Engineer: This site on a DUF86 domain-containing protein from Alphaproteobacteria mixes greasy helical surface with acidic side chains, so a binder must cover nonpolar atoms without stranding charges away from water. Our starting point is a 63-residue minibinder.

Target: MPSSNPKQRYKDIIKSISDIYDDLSDMKFEDLLKDGKTFRSVVYSLQTISEAAVKLGYHAEEHASNVDWRSIRGFGNISRHDYGEVSPVIIWETVHNDLPILVTECQNIIEKLENSPNPDGSNPIKGKL

Starting binder: MRRRFSRTGIGYVFALLIAATHIRSKERRGELDDEDREALADLRRYLETGDEDAVDRFFERMQ

Analyst: Every structure and outcome here is computed, with no experiment behind it. Replacements are always in the binder, and each design is compared with the parent, the best design so far.

Engineer: F14 lies in the first helix, against target L46, S71, I72, F75, T94, D98 and L99, while I18 meets target S71, G74 and F75. How does F14M with I18T stack up?

Analyst: Far behind the parent in predicted binding, with no reliable placement. Both replacements remove nonpolar bulk, but this pair cannot apportion the blame.

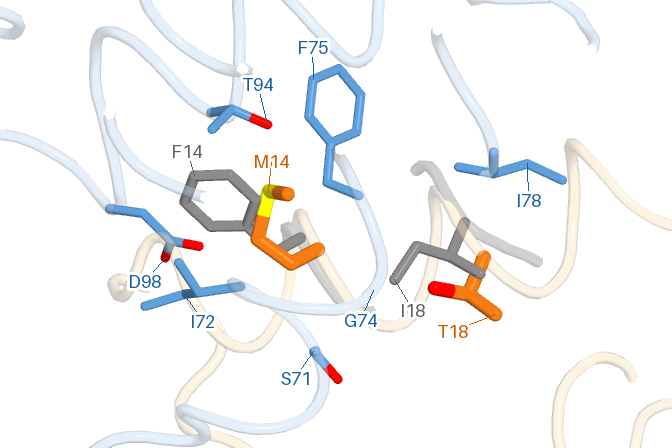
F14M and I18T overlaid on the parent's pose near target S71, I72 and F75, with old side chains gray, new ones orange and target residues blue. Dashes in these pictures mark polar contacts in a single prediction; the text counts only contacts that most of the models share.

Engineer: L16 touches target I90, and R29 grazes target D82. Does L16R with R29H bind more or less avidly?

Analyst: Much less avidly, by prediction, and its position is uncertain. A charge beside I90 may be unwelcome, though R29H could contribute.

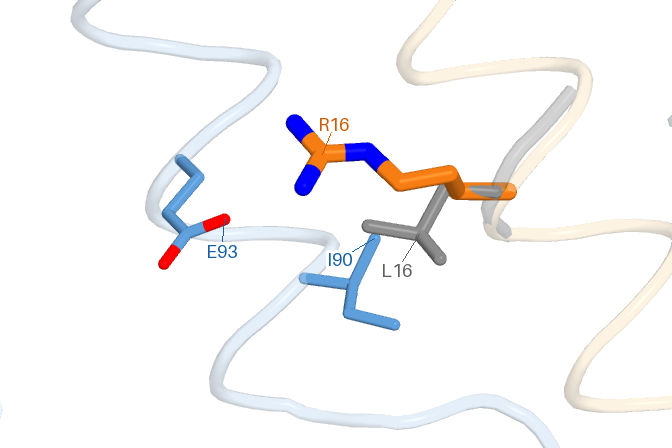
L16R near target I90 and E93.

Engineer: Do F14Y and L16I, at those same nonpolar contacts, make a stronger or weaker binder?

Analyst: A much weaker one in the model, without a dependable pose. A buried hydroxyl or a branch near the helix backbone could each be costly.

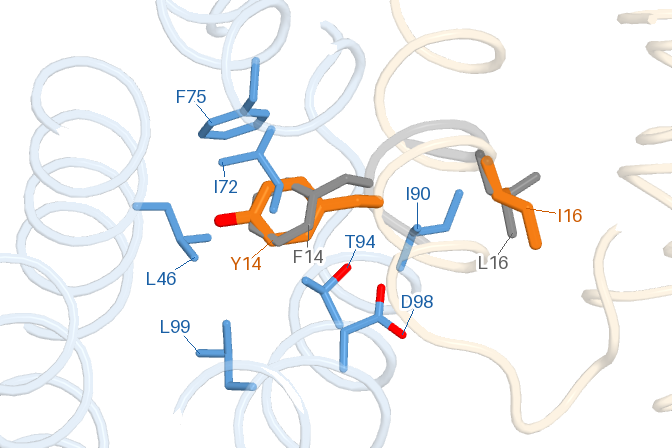
F14Y and L16I with target L46, F75, I90 and L99.

Engineer: F5, in the opening loop, brushes target D68, and T21 rests against target I78, E85 and V86. Should F5M with T21A improve things?

Analyst: No, expect a steep decline, with no settled placement. T21 has more contact to lose, but neither replacement is isolated.

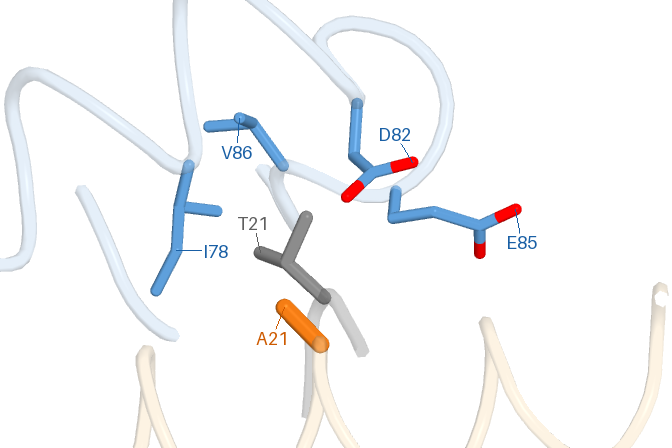
T21A beside target I78, D82, E85 and V86.

Engineer: Does F14M alone, removing the ring from between target L46, F75 and L99, damage the interface?

Analyst: Yes, binding likely suffers badly, and no trustworthy pose emerges. Methionine is also nonpolar, so the pocket seems to need the ring's shape.

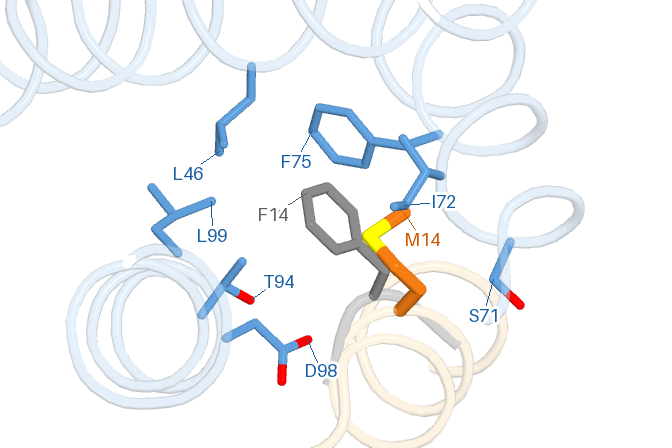
F14M overlaid on the parent's pose among target L46, I72, F75 and L99.

Engineer: Loop residue I10 contacts target V67, I101 and E105, with a backbone hydrogen bond to D68. L17 meets target F75, I90 and I91. Where does I10V with L17I stand?

Analyst: Behind the parent in the prediction, with its docking unresolved. Shortening one side chain or moving the other's branch may loosen the fit.

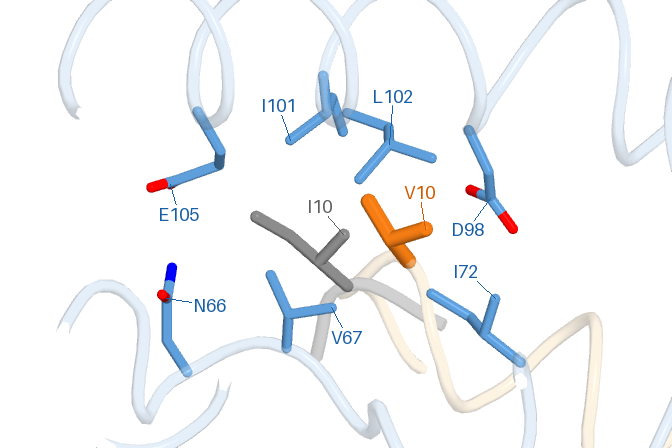
I10V near target V67, I101 and E105.

Engineer: Both L16 and L17 touch target I90. Is L16Y with L17M more or less avid?

Analyst: Predicted to be far less avid, and not convincingly placed. The leucines' shapes may matter, individually or together.

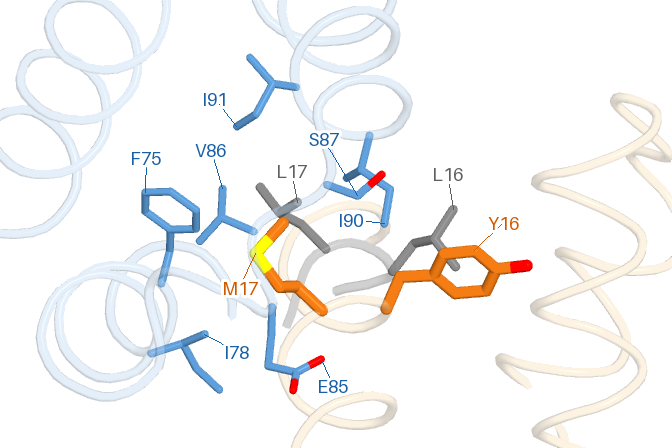
L16Y and L17M with target F75, I90 and I91.

Engineer: A20 only skims target I90. Is A20S stronger or weaker?

Analyst: Neither; predicted binding is about equal. Serine keeps the glancing contact, suggesting room for a small polar group at this edge. The parent stays.

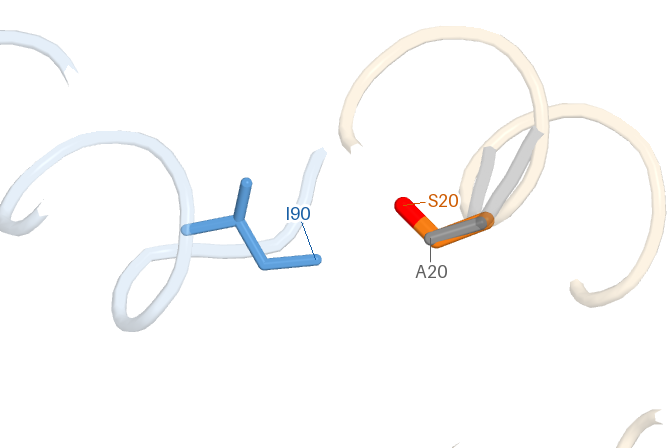
A20S beside target I90.

Engineer: Would L17F, putting a ring where leucine meets target F75, I90 and I91, bring improvement?

Analyst: No, expect a large decline, with no credible pose. The ring may be too wide for that space.

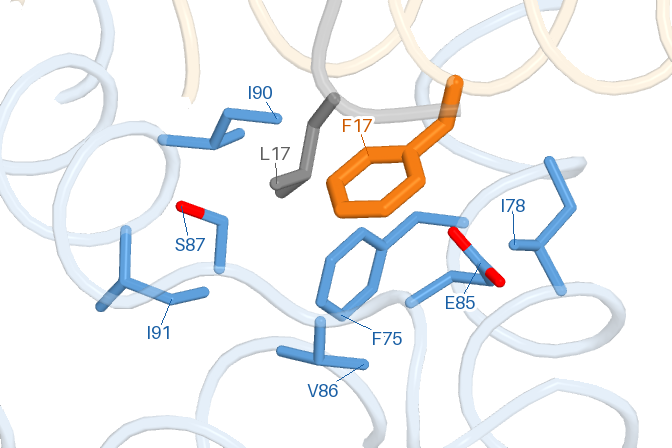
L17F near target F75, I90 and I91.

Engineer: F14's surroundings are mostly nonpolar but include target D98. Does F14K harm the interface?

Analyst: Yes, predicted binding falls sharply and the placement is unreliable. Lysine gives up the ring and would probably bury a charge, even with an acid nearby.

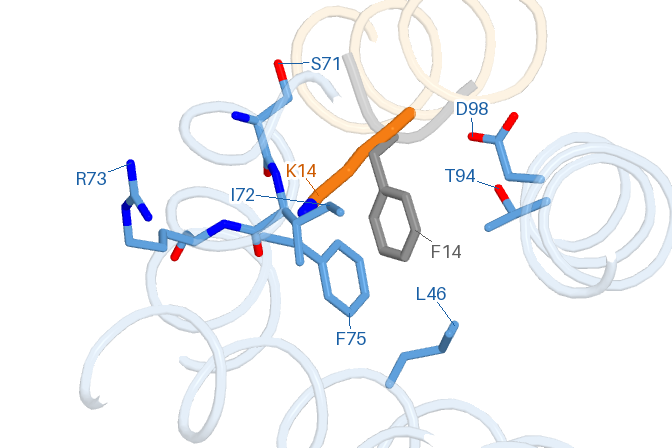
F14K overlaid on the parent's pose near target L46, F75 and D98.

Engineer: How does L17Y compare, again replacing the leucine against target F75 and I91?

Analyst: Far behind in modelled binding, with no clear pose. Phenylalanine fares similarly, which implicates aromatic bulk more than the hydroxyl.

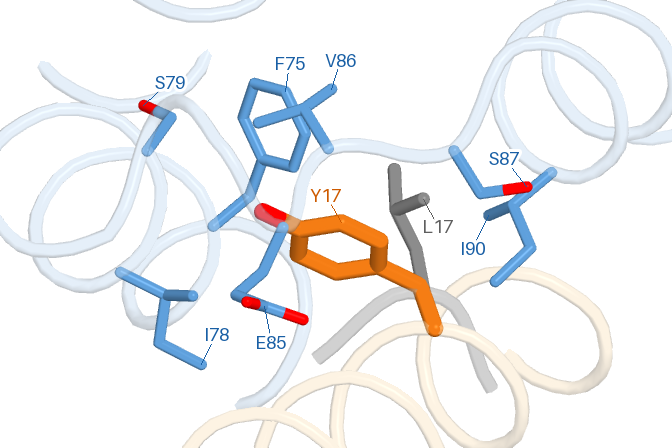
L17Y with target F75, I78, V86 and I90.

Engineer: V13 lies against target E93, T94 and D98, and its backbone hydrogen-bonds to D98. H22 has no consistent contact. Is V13K with H22I more or less avid?

Analyst: Much more avid, by prediction. K13 keeps valine's contacts and adds a salt bridge to D98, while I22 grazes target I78. Binder I10 gains a backbone hydrogen bond to target N66, and F14 loses contact with D98. Lysine plausibly suits this acidic rim, although the replacements share the credit. This design becomes the parent.

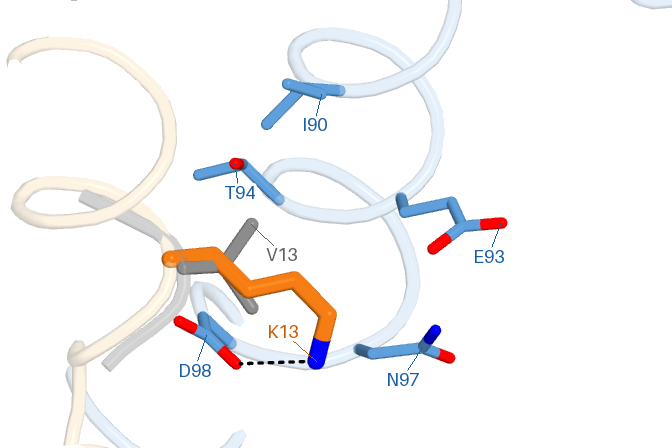
V13K beside target E93, T94 and D98.

Engineer: F14 still sits among target L46, I72, F75 and L99, and L16 against I90. Stronger or weaker with F14W and L16E?

Analyst: Far weaker in the prediction, without a reliable pose. Tryptophan may overfill the pocket, and glutamate brings charge to a greasy contact; either could suffice.

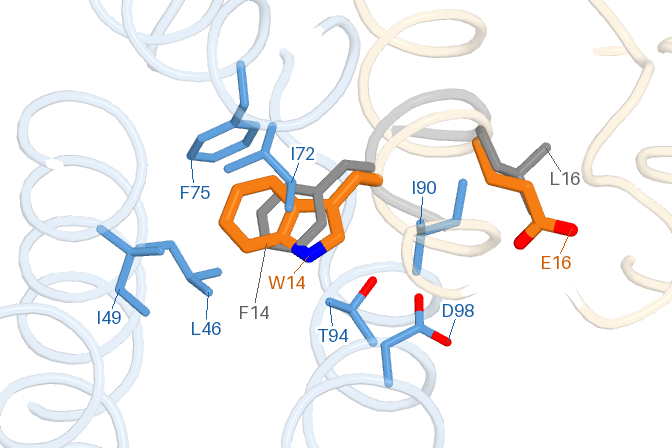
F14W and L16E near target L46, F75 and I90.

Engineer: Y12 lightly touches target D68 and D98. Should Y12S, with F14M in the pocket, improve this parent?

Analyst: No, expect a large decline. S12 still brushes D98. M14 retains target S71, I72 and F75 but loses L46, T94 and L99, and K13's salt bridge switches from D98 to E93. An underfilled pocket would fit the earlier F14M result.

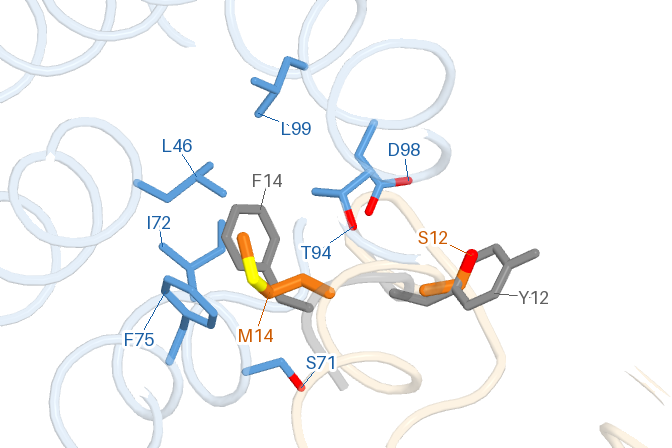
F14M and Y12S with target L46, F75, D98 and L99.

Engineer: E52, in the third helix, makes no lasting target contact. Does E52L hurt the interface?

Analyst: No, it likely benefits binding, and this becomes the parent. L52 makes no lasting contact either, so the interface offers no explanation. An effect on the binder's own fold or charge is conceivable.

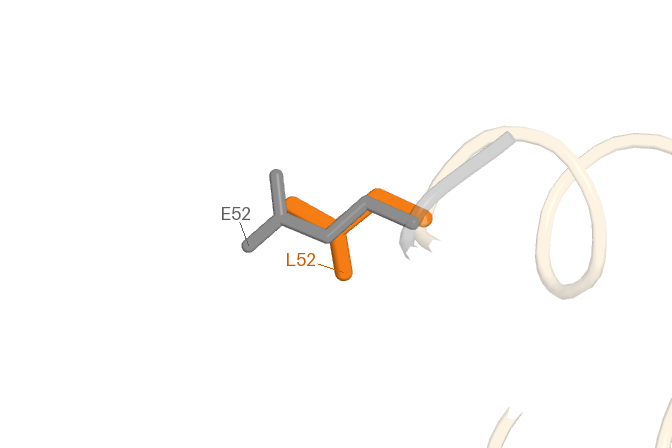
E52L, with no target residue close enough to draw.

Engineer: I10 now contacts target N66, V67, I101 and E105, with backbone hydrogen bonds to N66 and D68. A20 skims I90. How does I10L with A20V stack up?

Analyst: Behind the parent in predicted binding. L10 keeps those contacts, and V20 grazes target S87 and I90. However, the K13 salt bridge to D98 disappears, as does binder L47's contact with I90, perhaps because the binder sits slightly differently.

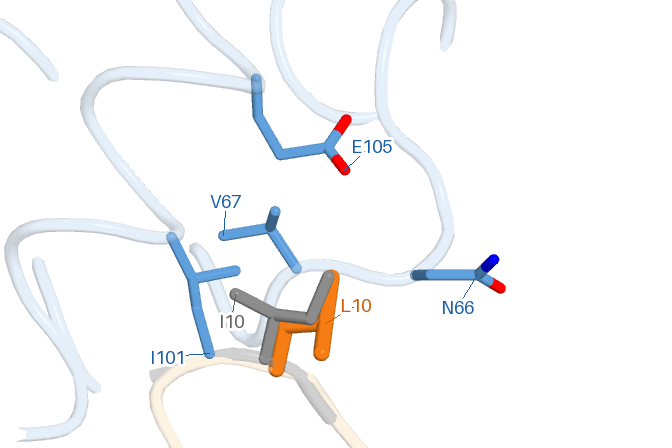
I10L among target N66, V67, I101 and E105.

Engineer: T8 has no regular contact. Is T8N more or less avid when paired with I10S at that same patch?

Analyst: Less avid, the model says. N8 stays uninvolved. S10 hydrogen-bonds to target N66 but loses the D68 bond and the contacts with V67, I101 and E105. Serine is probably too small and polar to cover them.

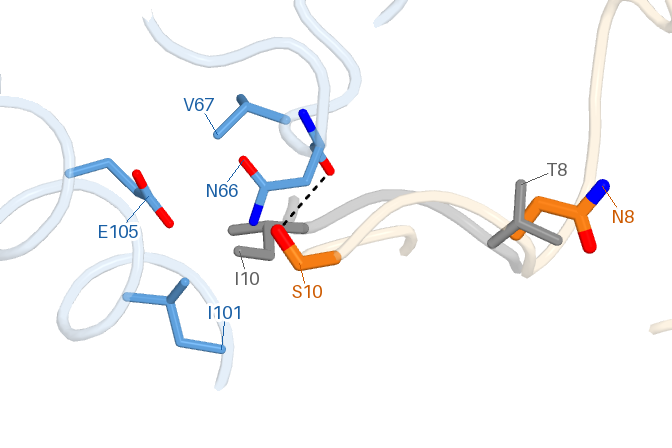
I10S and T8N with target N66, V67, I101 and E105.

Engineer: R24 touches target E85 and S87 and hydrogen-bonds to E85's backbone. L47, in the second helix, meets target V89 and I90. Is R24E with L47T stronger or weaker?

Analyst: Weaker, as predicted. T47 keeps its partners, but E24 loses the hydrogen bond and only brushes E85 and S87, while binder T21 loses E85. Acid facing acid is a plausible cause, though L47T may contribute.

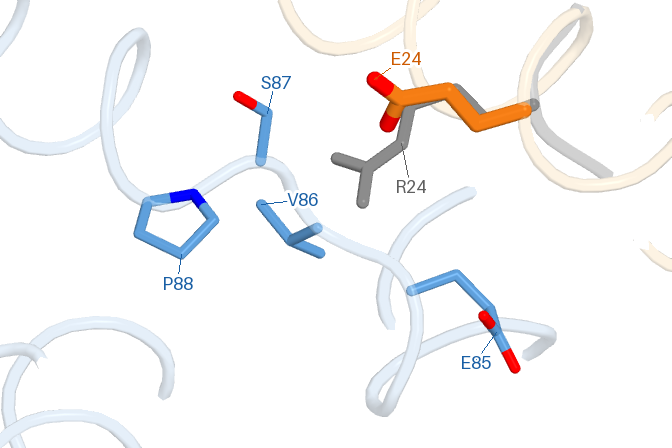
R24E near target E85 and S87.

Engineer: I10 holds the loop against target N66, V67 and I101, and K13 bridges to D98. Should we expect improvement from I10G with K13P?

Analyst: No, expect a severe decline. G10 makes no persistent contact, and P13 merely grazes target T94 and D98, without the salt bridge or backbone hydrogen bond. Glycine has no side chain to bury, and proline lacks both the charge and a backbone NH.

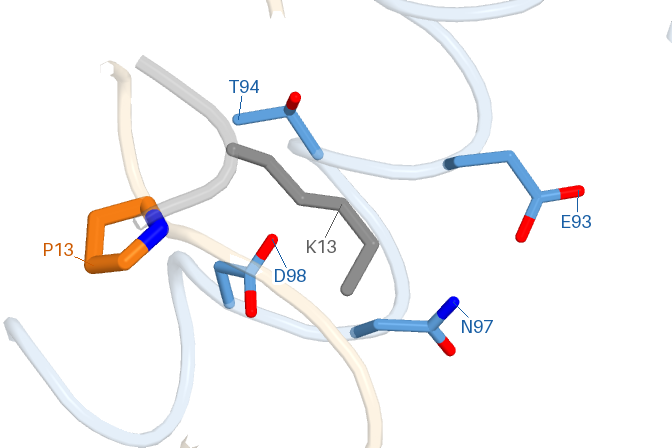
K13P beside target E93, T94 and D98.

Engineer: Which design comes out best overall?

Analyst: The one carrying V13K, H22I and E52L. Its interface is confidently modelled, and its predicted binding is far better than the start's.

Final binder: MRRRFSRTGIGYKFALLIAATIIRSKERRGELDDEDREALADLRRYLETGDLDAVDRFFERMQ

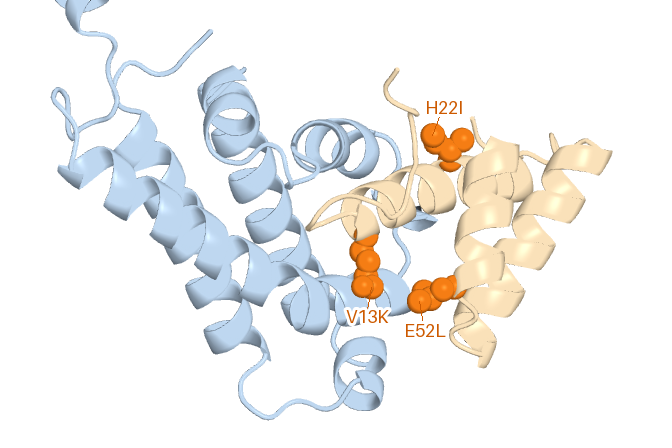
The final complex, with the target pale blue, the binder pale orange and side chains that differ from the start as orange spheres.

Engineer: What does this target want from a binder?

Analyst: The predictions favor a closely fitted nonpolar core on the first helix: F14 in the pocket lined by target L46, I72, F75 and L99, and L17 against target F75, I90 and I91. They also favor keeping I10, L16, I18, T21 and L47, though that evidence comes from paired replacements.

Around the core, they favor positive side chains facing the target's acids, with K13 at D98 and R24 at E85. Binder R28 also bridges to E85 and S25 hydrogen-bonds to D82, but neither is varied here. Position 20 tolerates serine, and leucine at 52 helps for reasons unknown.

The clearest things to avoid are methionine or lysine at 14 and aromatic rings at 17. Less certainly, the predictions disfavor charge at 16, serine or glycine at 10, proline at 13 and an acid at 24.